# A nanobody against a DUF1896 family protein

The nanobody covered a mostly helical surface of a DUF1896 family protein, where acidic side chains lay among aromatic and aliphatic ones. All structures and outcomes described here were predicted by computation, and none was measured in an experiment.

Target sequence, possibly a single domain of the protein: MEAILQQKLHDYIVSHNPELLLKLQENFSLTTYISDKVAVTMAMVKSLIQEGRTPYDIEELALQEMTAELRPSKFLYLKNILEEEFPDEYNKFSEAGVLTYELVNLIDACQEIFQNAEFSEANEDNRFLRYAVIAQVHDYLL

Starting nanobody: QVQLQESGGGLVQPGGSLRLSCAASGTISNLFRQGWYRQAPGKERELVASIYGNGSTIYAESVEGRFTISRDNVKNTLYLQMNSLKPEDTAMYYCRDAPHGSWGQGTQVTVSS

Modelled complex:
Amino acid sequence: MEAILQQKLHDYIVSHNPELLLKLQENFSLTTYISDKVAVTMAMVKSLIQEGRTPYDIEELALQEMTAELRPSKFLYLKNILEEEFPDEYNKFSEAGVLTYELVNLIDACQEIFQNAEFSEANEDNRFLRYAVIAQVHDYLL
Amino acid sequence: QVQLQESGGGLVQPGGSLRLSCAASGTISNLFRQGWYRQAPGKERELVASIYGNGSTIYAESVEGRFTISRDNVKNTLYLQMNSLKPEDTAMYYCRDAPHGSWGQGTQVTVSS
């Protein structure tokens, strides 16, 4: 069960939070982060086993628990904005193989906006937040 | 916090060359894009050259083929080799080790006959 959850968490971070992946790799702490996160979740896993839950349900619930602080993805949010509002820049970065670098840098450039808005599932569709982020992306690209 | 110091600017004739240096007080991160920017009087600051942790580079169209950005990770120094300089390259030049943060004082490049 632990090895399965470690792989699932790794795959989730790669696709949803590459800024976290890159930071952990730079600090040589990726393996520790994943193993610690899974270890903390094992009490929940043991309780779900005692309740007679299926392995599929246990894995799904455990992944939701481990990724709660990672949702919503700032990376995917900014990727959507860059693709929709700045398509020429999006294509240039994609063709040069640097799109992920630029999106990770954009997360950092927008950090104050995300913090002030308390970016969450509750406000990820907020139009004023989107306009503020678009303005910051425009300034970043100058 | 990493401190940056630009140098190597000066007065040069059209067609000439300059090499700008950007010395960092510490290790330059592979996570962030490093870049050279310029600002001419009365104009907005613009990014002219970028270098990434994987070695990829991107240039503004106005300088492509004439400018070369490079990085020395042992010396923690960014460089901008500027060849075939034109009067429109006249500006204050700035470096950054990330896409945001404080700006330094820069180094003046003046291309004039």
């Amino acid at each position: 069960m632990e090895a399965i959850l470690q792989q699932k968490l790794h795959d989730y971070i790669v696709s949803h939070n590459p800024e976290l992946l890159l930071k952990l790799q730079e600090n040589f702490s990726l393996t520790t982060y994943i193993s610690d996160k899974v270890a903390v979740t094992m009490a929940m896993v043991k309780s779900l086993i005692q309740e007679g839950r299926t392995p599929y349900d246990i894995e799904e619930l455990a992944l939701q628990e481990m990724t709660a602080e990672l949702r919503p993805s700032k990376f995917l949010y900014l990727k959507n904005i860059l693709e929709e509002e700045f398509p020429d820049e999006y294509n240039k970065f994609s063709e040069a193989g640097v799109l992920t670098y630029e999106l990770v840098n954009l997360i950092d450039a927008c950090q104050e906006i995300f913090q002030n808005a308390e970016f969450s599932e509750a406000n990820e569709d907020n139009r004023f937040l989107r306009y503020a982020v678009i303005a910051q992306v425009h300034d970043y690209l100058l | 916090q990493v401190q940056l110091q630009e140098s190597g600017g000066g007065l040069v004739q059209p067609g000439g060359s300059l090499r700008l240096s950007c010395a960092a007080s510490g290790t330059i991160s592979n996570l962030f894009r490093q870049g050279w920017y310029r600002q001419a009087p009365g104009k907005e600051r613009e990014l002219v050259a970028s270098i990434y942790g994987n070695g990829s580079t991107i240039y503004a169209e106005s300088v492509e083929g004439r400018f070369t950005i490079s990085r020395d990770n042992v010396k923690n120094t960014l460089y901008l080799q500027m060849n075939s300089l034109k009067p429109e390259d006249t500006a204050m030049y700035y470096c950054r080790d990330a896409p945001h943060g404080s700006w330094g004082q820069g180094t003046q490049v003046t291309v004039s006959s």

Residues are numbered sequentially along each chain, without an antibody numbering scheme. A script chose the substitutions, and each candidate was built from and compared with the incumbent, the best design up to that point.

## The CDR1 contacts and the CDR3 tip

The first candidate changed leucine 31 to arginine in CDR1 and histidine 100 to phenylalanine in CDR3. Leu31 had rested against the target's Leu22, while His100 had lain against the target's Asp108 and hydrogen-bonded to it. The candidate ranked worse, and its position on the target could not be predicted reliably. A charge beside a leucine and a nonpolar ring beside a carboxylate were both plausible mismatches, but their effects could not be separated.

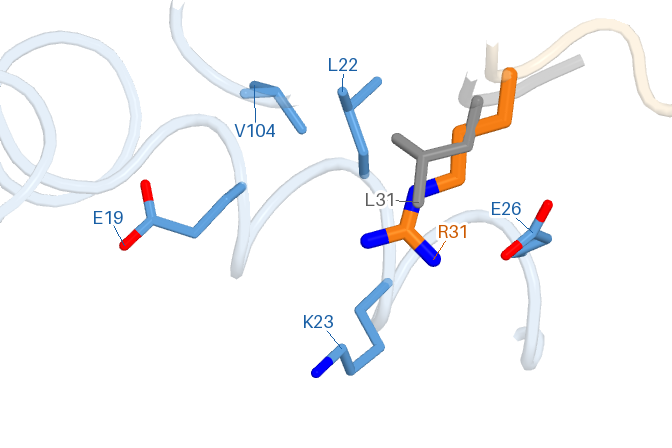
Leucine 31 to arginine near the target's Leu22, Lys23 and Glu26, with the old side chain in gray, the new one in orange and target residues in blue. Throughout, dashed lines are the polar contacts of just the one model drawn; the description keeps to bonds found in a majority of the models.

The next combined leucine 31 to isoleucine, arginine 33 to phenylalanine and, in CDR2, tyrosine 52 to proline. Beyond the contact of Leu31 with Leu22, this involved the middle of the site. Arg33 had formed a salt bridge with the target's Glu102, a hydrogen bond to Tyr140 and a backbone hydrogen bond to Asn105. Tyr52 had lain against the target's Val98, Tyr101 and Glu102, hydrogen-bonding to the last. This design ranked far worse and had no dependable placement. Removing both polar partners of Glu102 was a likely cause, though no substitution could be blamed individually.

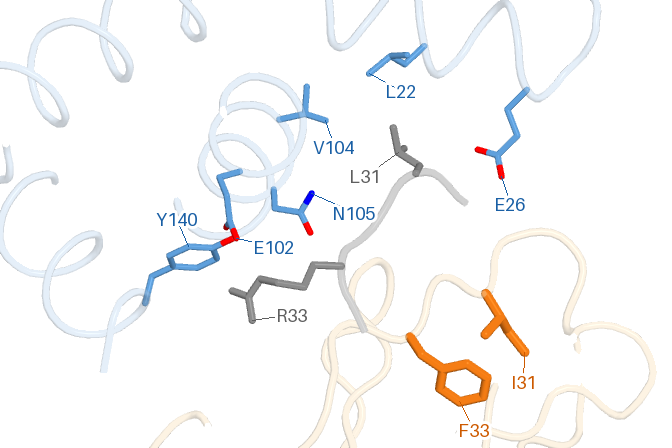
Leucine 31 to isoleucine and arginine 33 to phenylalanine, overlaid on the earlier design's pose, with the target's Leu22, Glu102, Asn105 and Tyr140.

Histidine 100 to arginine, made alone, replaced the ring that hydrogen-bonded to the target's Asp108. The ranking stayed about the same, so the starting design remained the incumbent. Arg100 lay against Asp108 and formed a salt bridge with it, apparently trading one adequate polar contact for another.

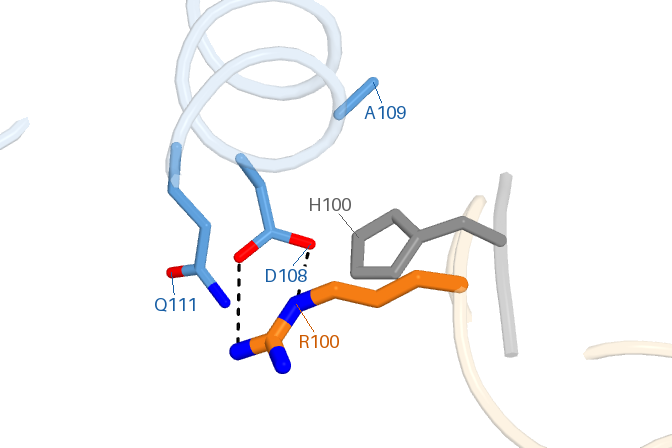
Histidine 100 to arginine beside the target's Asp108, Ala109 and Gln111.

Phenylalanine 32 to isoleucine altered the CDR1 residue that leaned on the target's Asn105 and Asp108. It ranked worse, and the prediction left the binder's placement uncertain. A branched aliphatic side chain probably could not cover this stretch of helix as a flat ring did.

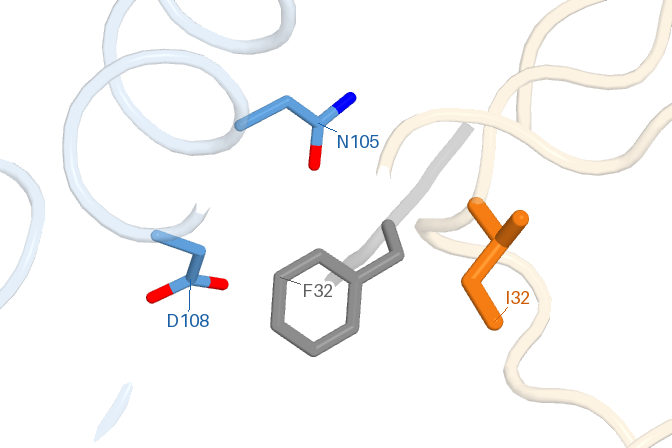
Phenylalanine 32 to isoleucine beside the target's Asn105 and Asp108.

## The flanks of the site

Leucine 31 to isoleucine was then paired with isoleucine 58 to leucine. The old residues had occupied opposite flanks, Leu31 against the target's Leu22 and Ile58, in CDR2, against its Phe93 and Ala96. The pair ranked better and became the incumbent. Ile31 reached Lys23 and Glu26 as well as Leu22, the binder's Asn30 gained a backbone hydrogen bond to Glu26, and Leu58 kept its predecessor's partners. The new contacts suggested a closer fit of CDR1, although neither substitution was tested alone.

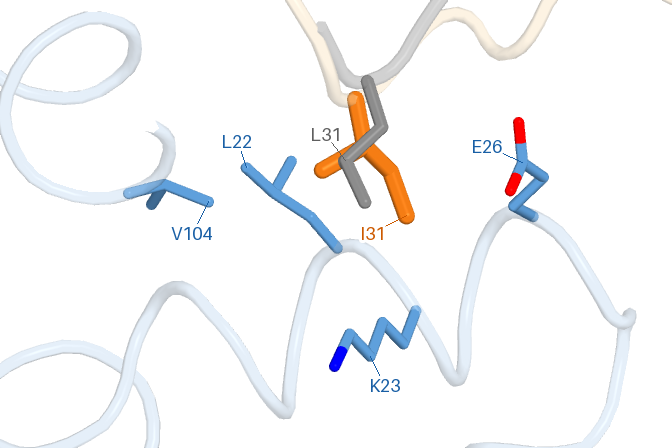
Leucine 31 to isoleucine among the target's Leu22, Lys23, Glu26 and Val104.

Another candidate carried asparagine 54 to isoleucine with histidine 100 to arginine. Asn54, in CDR2, had sat against the target's Tyr101 and made a backbone hydrogen bond to it, while His100 still engaged Asp108. The result ranked worse. Arg100 made a salt bridge to Asp108, hydrogen-bonded to its backbone and to Gln111, and touched Ala109. Ile54, however, met Tyr101 without the hydrogen bond, and the binder's Ser29 lost its bond to Glu26. Because Arg100 alone had been neutral in the starting design, position 54 was the likelier source of the loss.

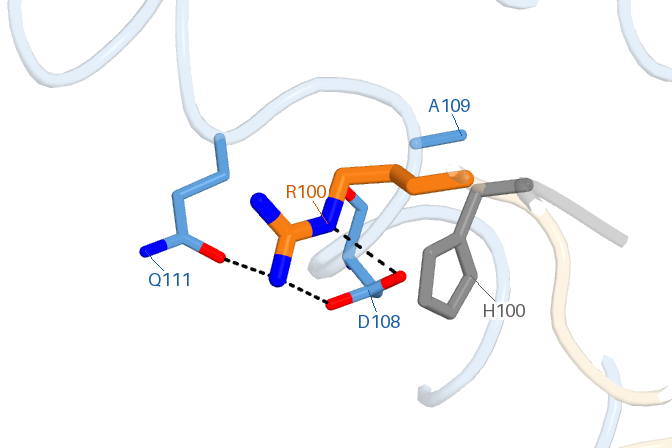
Histidine 100 to arginine, with the target's Asp108, Ala109 and Gln111 alongside.

The same contacts, with Tyr101 and Asp108, were at issue in asparagine 54 to valine plus histidine 100 to lysine. This combination ranked far worse, with no trustworthy model of the complex. Valine, branched close to the backbone like isoleucine, may have distorted the CDR2 turn, but a contribution from the lysine could not be excluded.

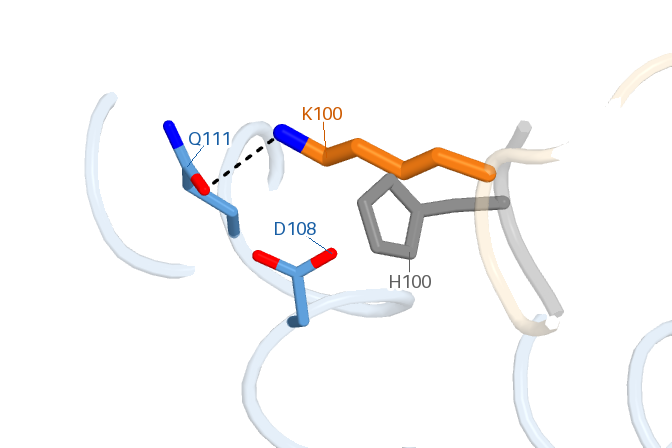
Histidine 100 to lysine near the target's Asp108 and Gln111.

## The helix from Val98 to Asp108

Phenylalanine 32 to tyrosine added a hydroxyl to the ring lying on the target's Asn105 and Asp108. The candidate ranked better and was carried forward. Tyr32 preserved both contacts and hydrogen-bonded to Asp108, which probably made the ring a better match for this polar patch.

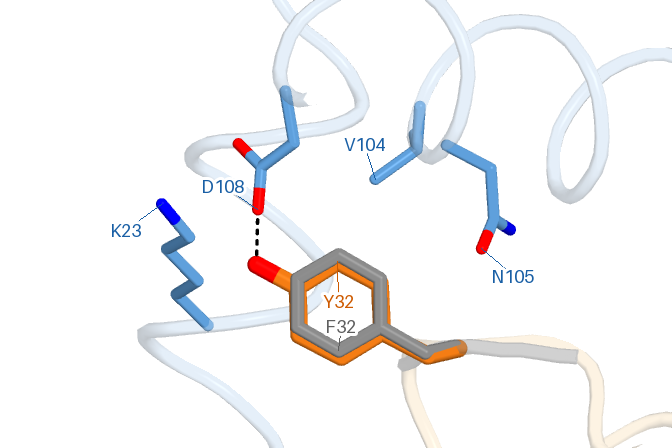
Phenylalanine 32 to tyrosine among the target's Lys23, Val104, Asn105 and Asp108.

Tyrosine 32 to leucine then replaced that ring, with its packing and its bond to Asp108, by an aliphatic group. It ranked far worse. Leu32 found no lasting contact with the target, and the neighboring Ile31 came away from Lys23 and Glu26. The ring thus seemed to help seat the adjoining part of CDR1 as well.

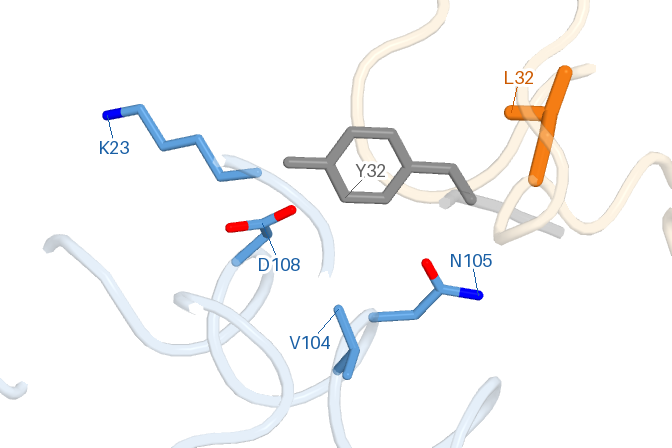
Tyrosine 32 to leucine, with the target's Lys23, Val104, Asn105 and Asp108.

Tyrosine 52 to glycine removed the side chain that spanned the target's Val98, Tyr101 and Glu102 and hydrogen-bonded to the glutamate. The design ranked far worse than the incumbent and could not be placed with confidence. Glycine offered neither a packing surface nor a hydroxyl, and it may also have loosened CDR2. The earlier candidate with proline here had likewise lacked both features.

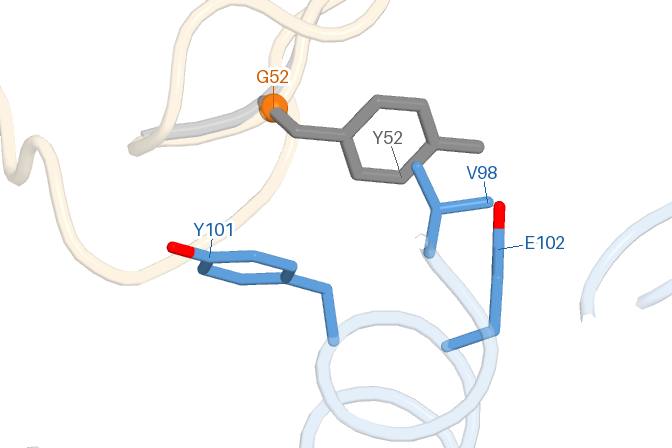
Tyrosine 52 to glycine, overlaid on the earlier design's pose, beside the target's Val98, Tyr101 and Glu102.

## CDR3 and the neighboring loops

One candidate altered all three loops, with serine 29 to tyrosine, glycine 53 to alanine and proline 99 to serine. Ser29 had hydrogen-bonded to the target's Glu26, Gly53 had grazed Tyr101, and Pro99 had rested on Asn105. Together the substitutions ranked far worse. Ala53 lay against Tyr101 and Ser99 hydrogen-bonded to Asn105, but Tyr29 only brushed Glu26. The binder's Ile31 lost Leu22, Lys23 and Glu26, while Tyr32 picked up Leu22 and Tyr101. CDR1 appeared to have slipped from its seat, though which substitution moved it was unclear.

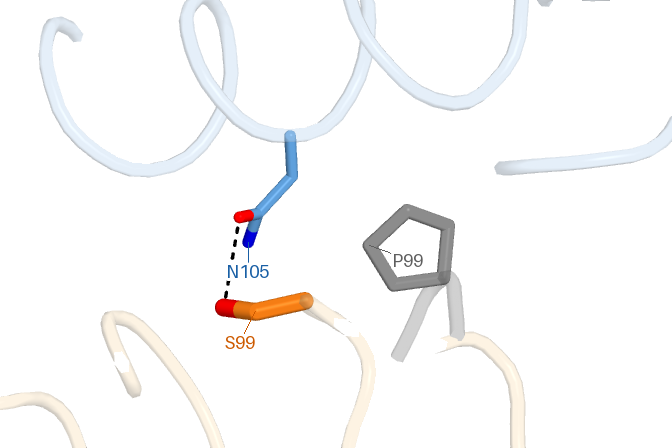
Proline 99 to serine beside the target's Asn105, with the old binder overlaid on the new pose.

Within CDR3, alanine 98 to glycine, proline 99 to alanine and histidine 100 to arginine came together. The binder's Ala98 had made no persistent contact, Pro99 had touched the target's Asn105, and His100 had bonded to Asp108. This candidate ranked better and took over as incumbent. Gly98 lightly touched Asn105, Ala99 settled against Ala109 and Tyr140, and Arg100 lay along Asp108. A more flexible loop may have let the small alanine reach a nonpolar spot, but the gain could be credited only to the whole set.

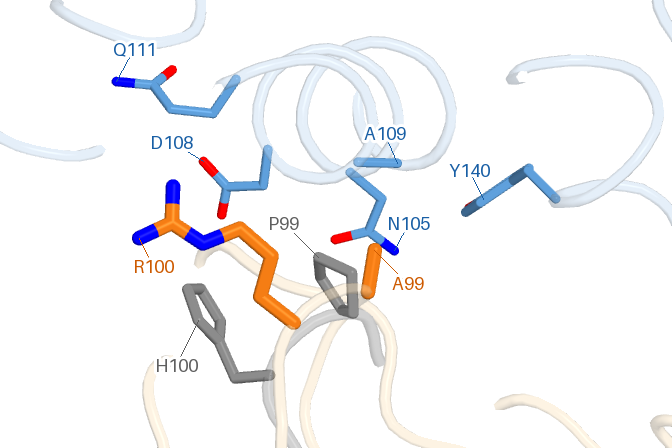
Proline 99 to alanine and histidine 100 to arginine near the target's Asn105, Asp108, Ala109, Gln111 and Tyr140.

Tyrosine 32 to leucine was next combined with arginine 100 to tyrosine. In the incumbent, Tyr32 covered the target's Val104, Asn105 and Asp108 and hydrogen-bonded to the aspartate, which Arg100 also touched. The pair ranked worse. Tyr100 stayed against Asp108, whereas Leu32 only skimmed Asn105 and Asp108. Losing the ring at 32 was the probable cause, given how leucine had fared there alone.

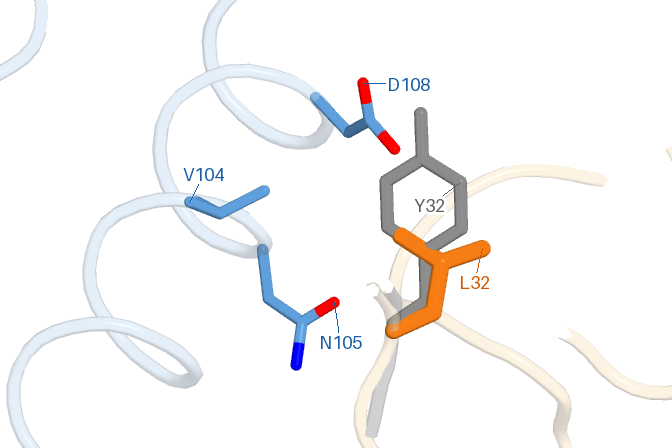
Tyrosine 32 to leucine facing the target's Val104, Asn105 and Asp108.

## CDR2 and the turn at Gly97

Serine 56 to asparagine lengthened a CDR2 residue that had been in only marginal contact with the target's Ala96 and Val98. It ranked better, and the substitution was kept. Asn56 hydrogen-bonded to the backbone of Ala96 and lay against Val98, so the longer amide seemed to bridge a gap that serine could not. Elsewhere, the binder's Arg33 gained packing against Glu102, and Tyr32 lost its hydrogen bond to Asp108, which suggested that this bond was dispensable.

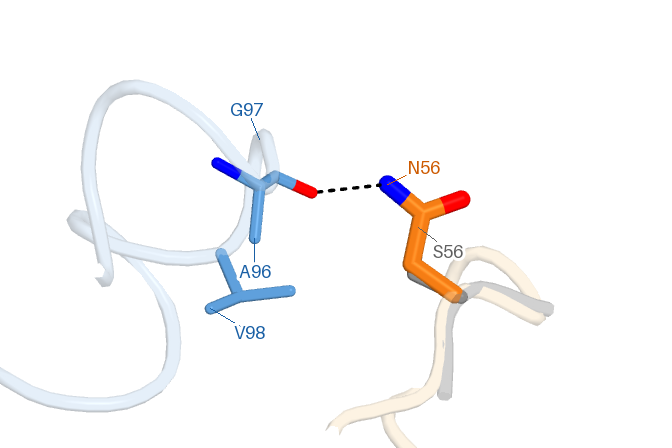
Serine 56 to asparagine beside the target's Ala96, Gly97 and Val98.

Asparagine 54 to lysine replaced a residue that by then hydrogen-bonded to the backbone of the target's Gly97, besides resting on Tyr101 and making a backbone hydrogen bond to it. The candidate ranked far worse. Lys54 kept only a faint contact with Tyr101 and made neither bond. Asparagine's short amide and its ease in tight turns probably suited this spot in a way that lysine, isoleucine and valine did not.

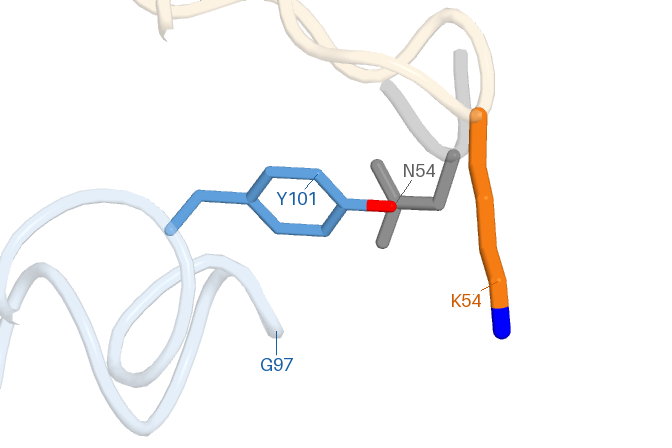
Asparagine 54 to lysine beside the target's Gly97 and Tyr101.

## The complete interface

The best design was the incumbent that gained Asn56. It also carried Ile31, Tyr32, Leu58, Gly98, Ala99 and Arg100, ranked far better than the starting nanobody, and had a confidently predicted interface.

Final nanobody: QVQLQESGGGLVQPGGSLRLSCAASGTISNIYRQGWYRQAPGKERELVASIYGNGNTLYAESVEGRFTISRDNVKNTLYLQMNSLKPEDTAMYYCRDGARGSWGQGTQVTVSS

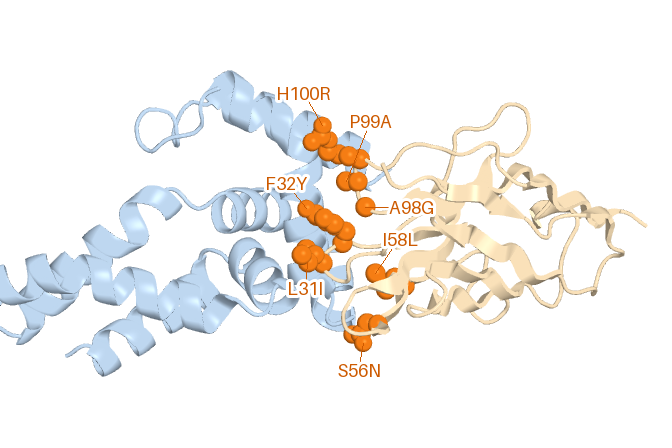
The final complex, with the target in pale blue, the binder in pale orange and the side chains that differ from the start as orange spheres.

At the center, the predictions favored an aromatic ring at binder position 32, preferably tyrosine, over the target's Val104, Asn105 and Asp108. They also favored keeping Tyr52 across Val98, Tyr101 and Glu102. Arg33 paired with that glutamate and bonded to Tyr140, though it was never changed alone. In CDR2, short amides at 54 and 56 suited the target's backbone at Gly97 and Ala96.

On the flanks, the favored design placed aliphatic residues at 31, against the target's Leu22, Lys23 and Glu26, and at 58, against Phe93, Ala96 and Val98, while Ser29 bonded to Glu26. In CDR3, small residues at 98 and 99 were favored as a set with Arg100, although histidine and arginine had served about equally beside Asp108 in the starting design.

The predictions argued against aliphatic side chains at 32, against stripping the ring from 52, and against lysine at 54, with weaker evidence against isoleucine and valine there. New contacts did not make up for disturbed ones in candidates where CDR1 or the CDR2 turn lost its modelled hold on the target.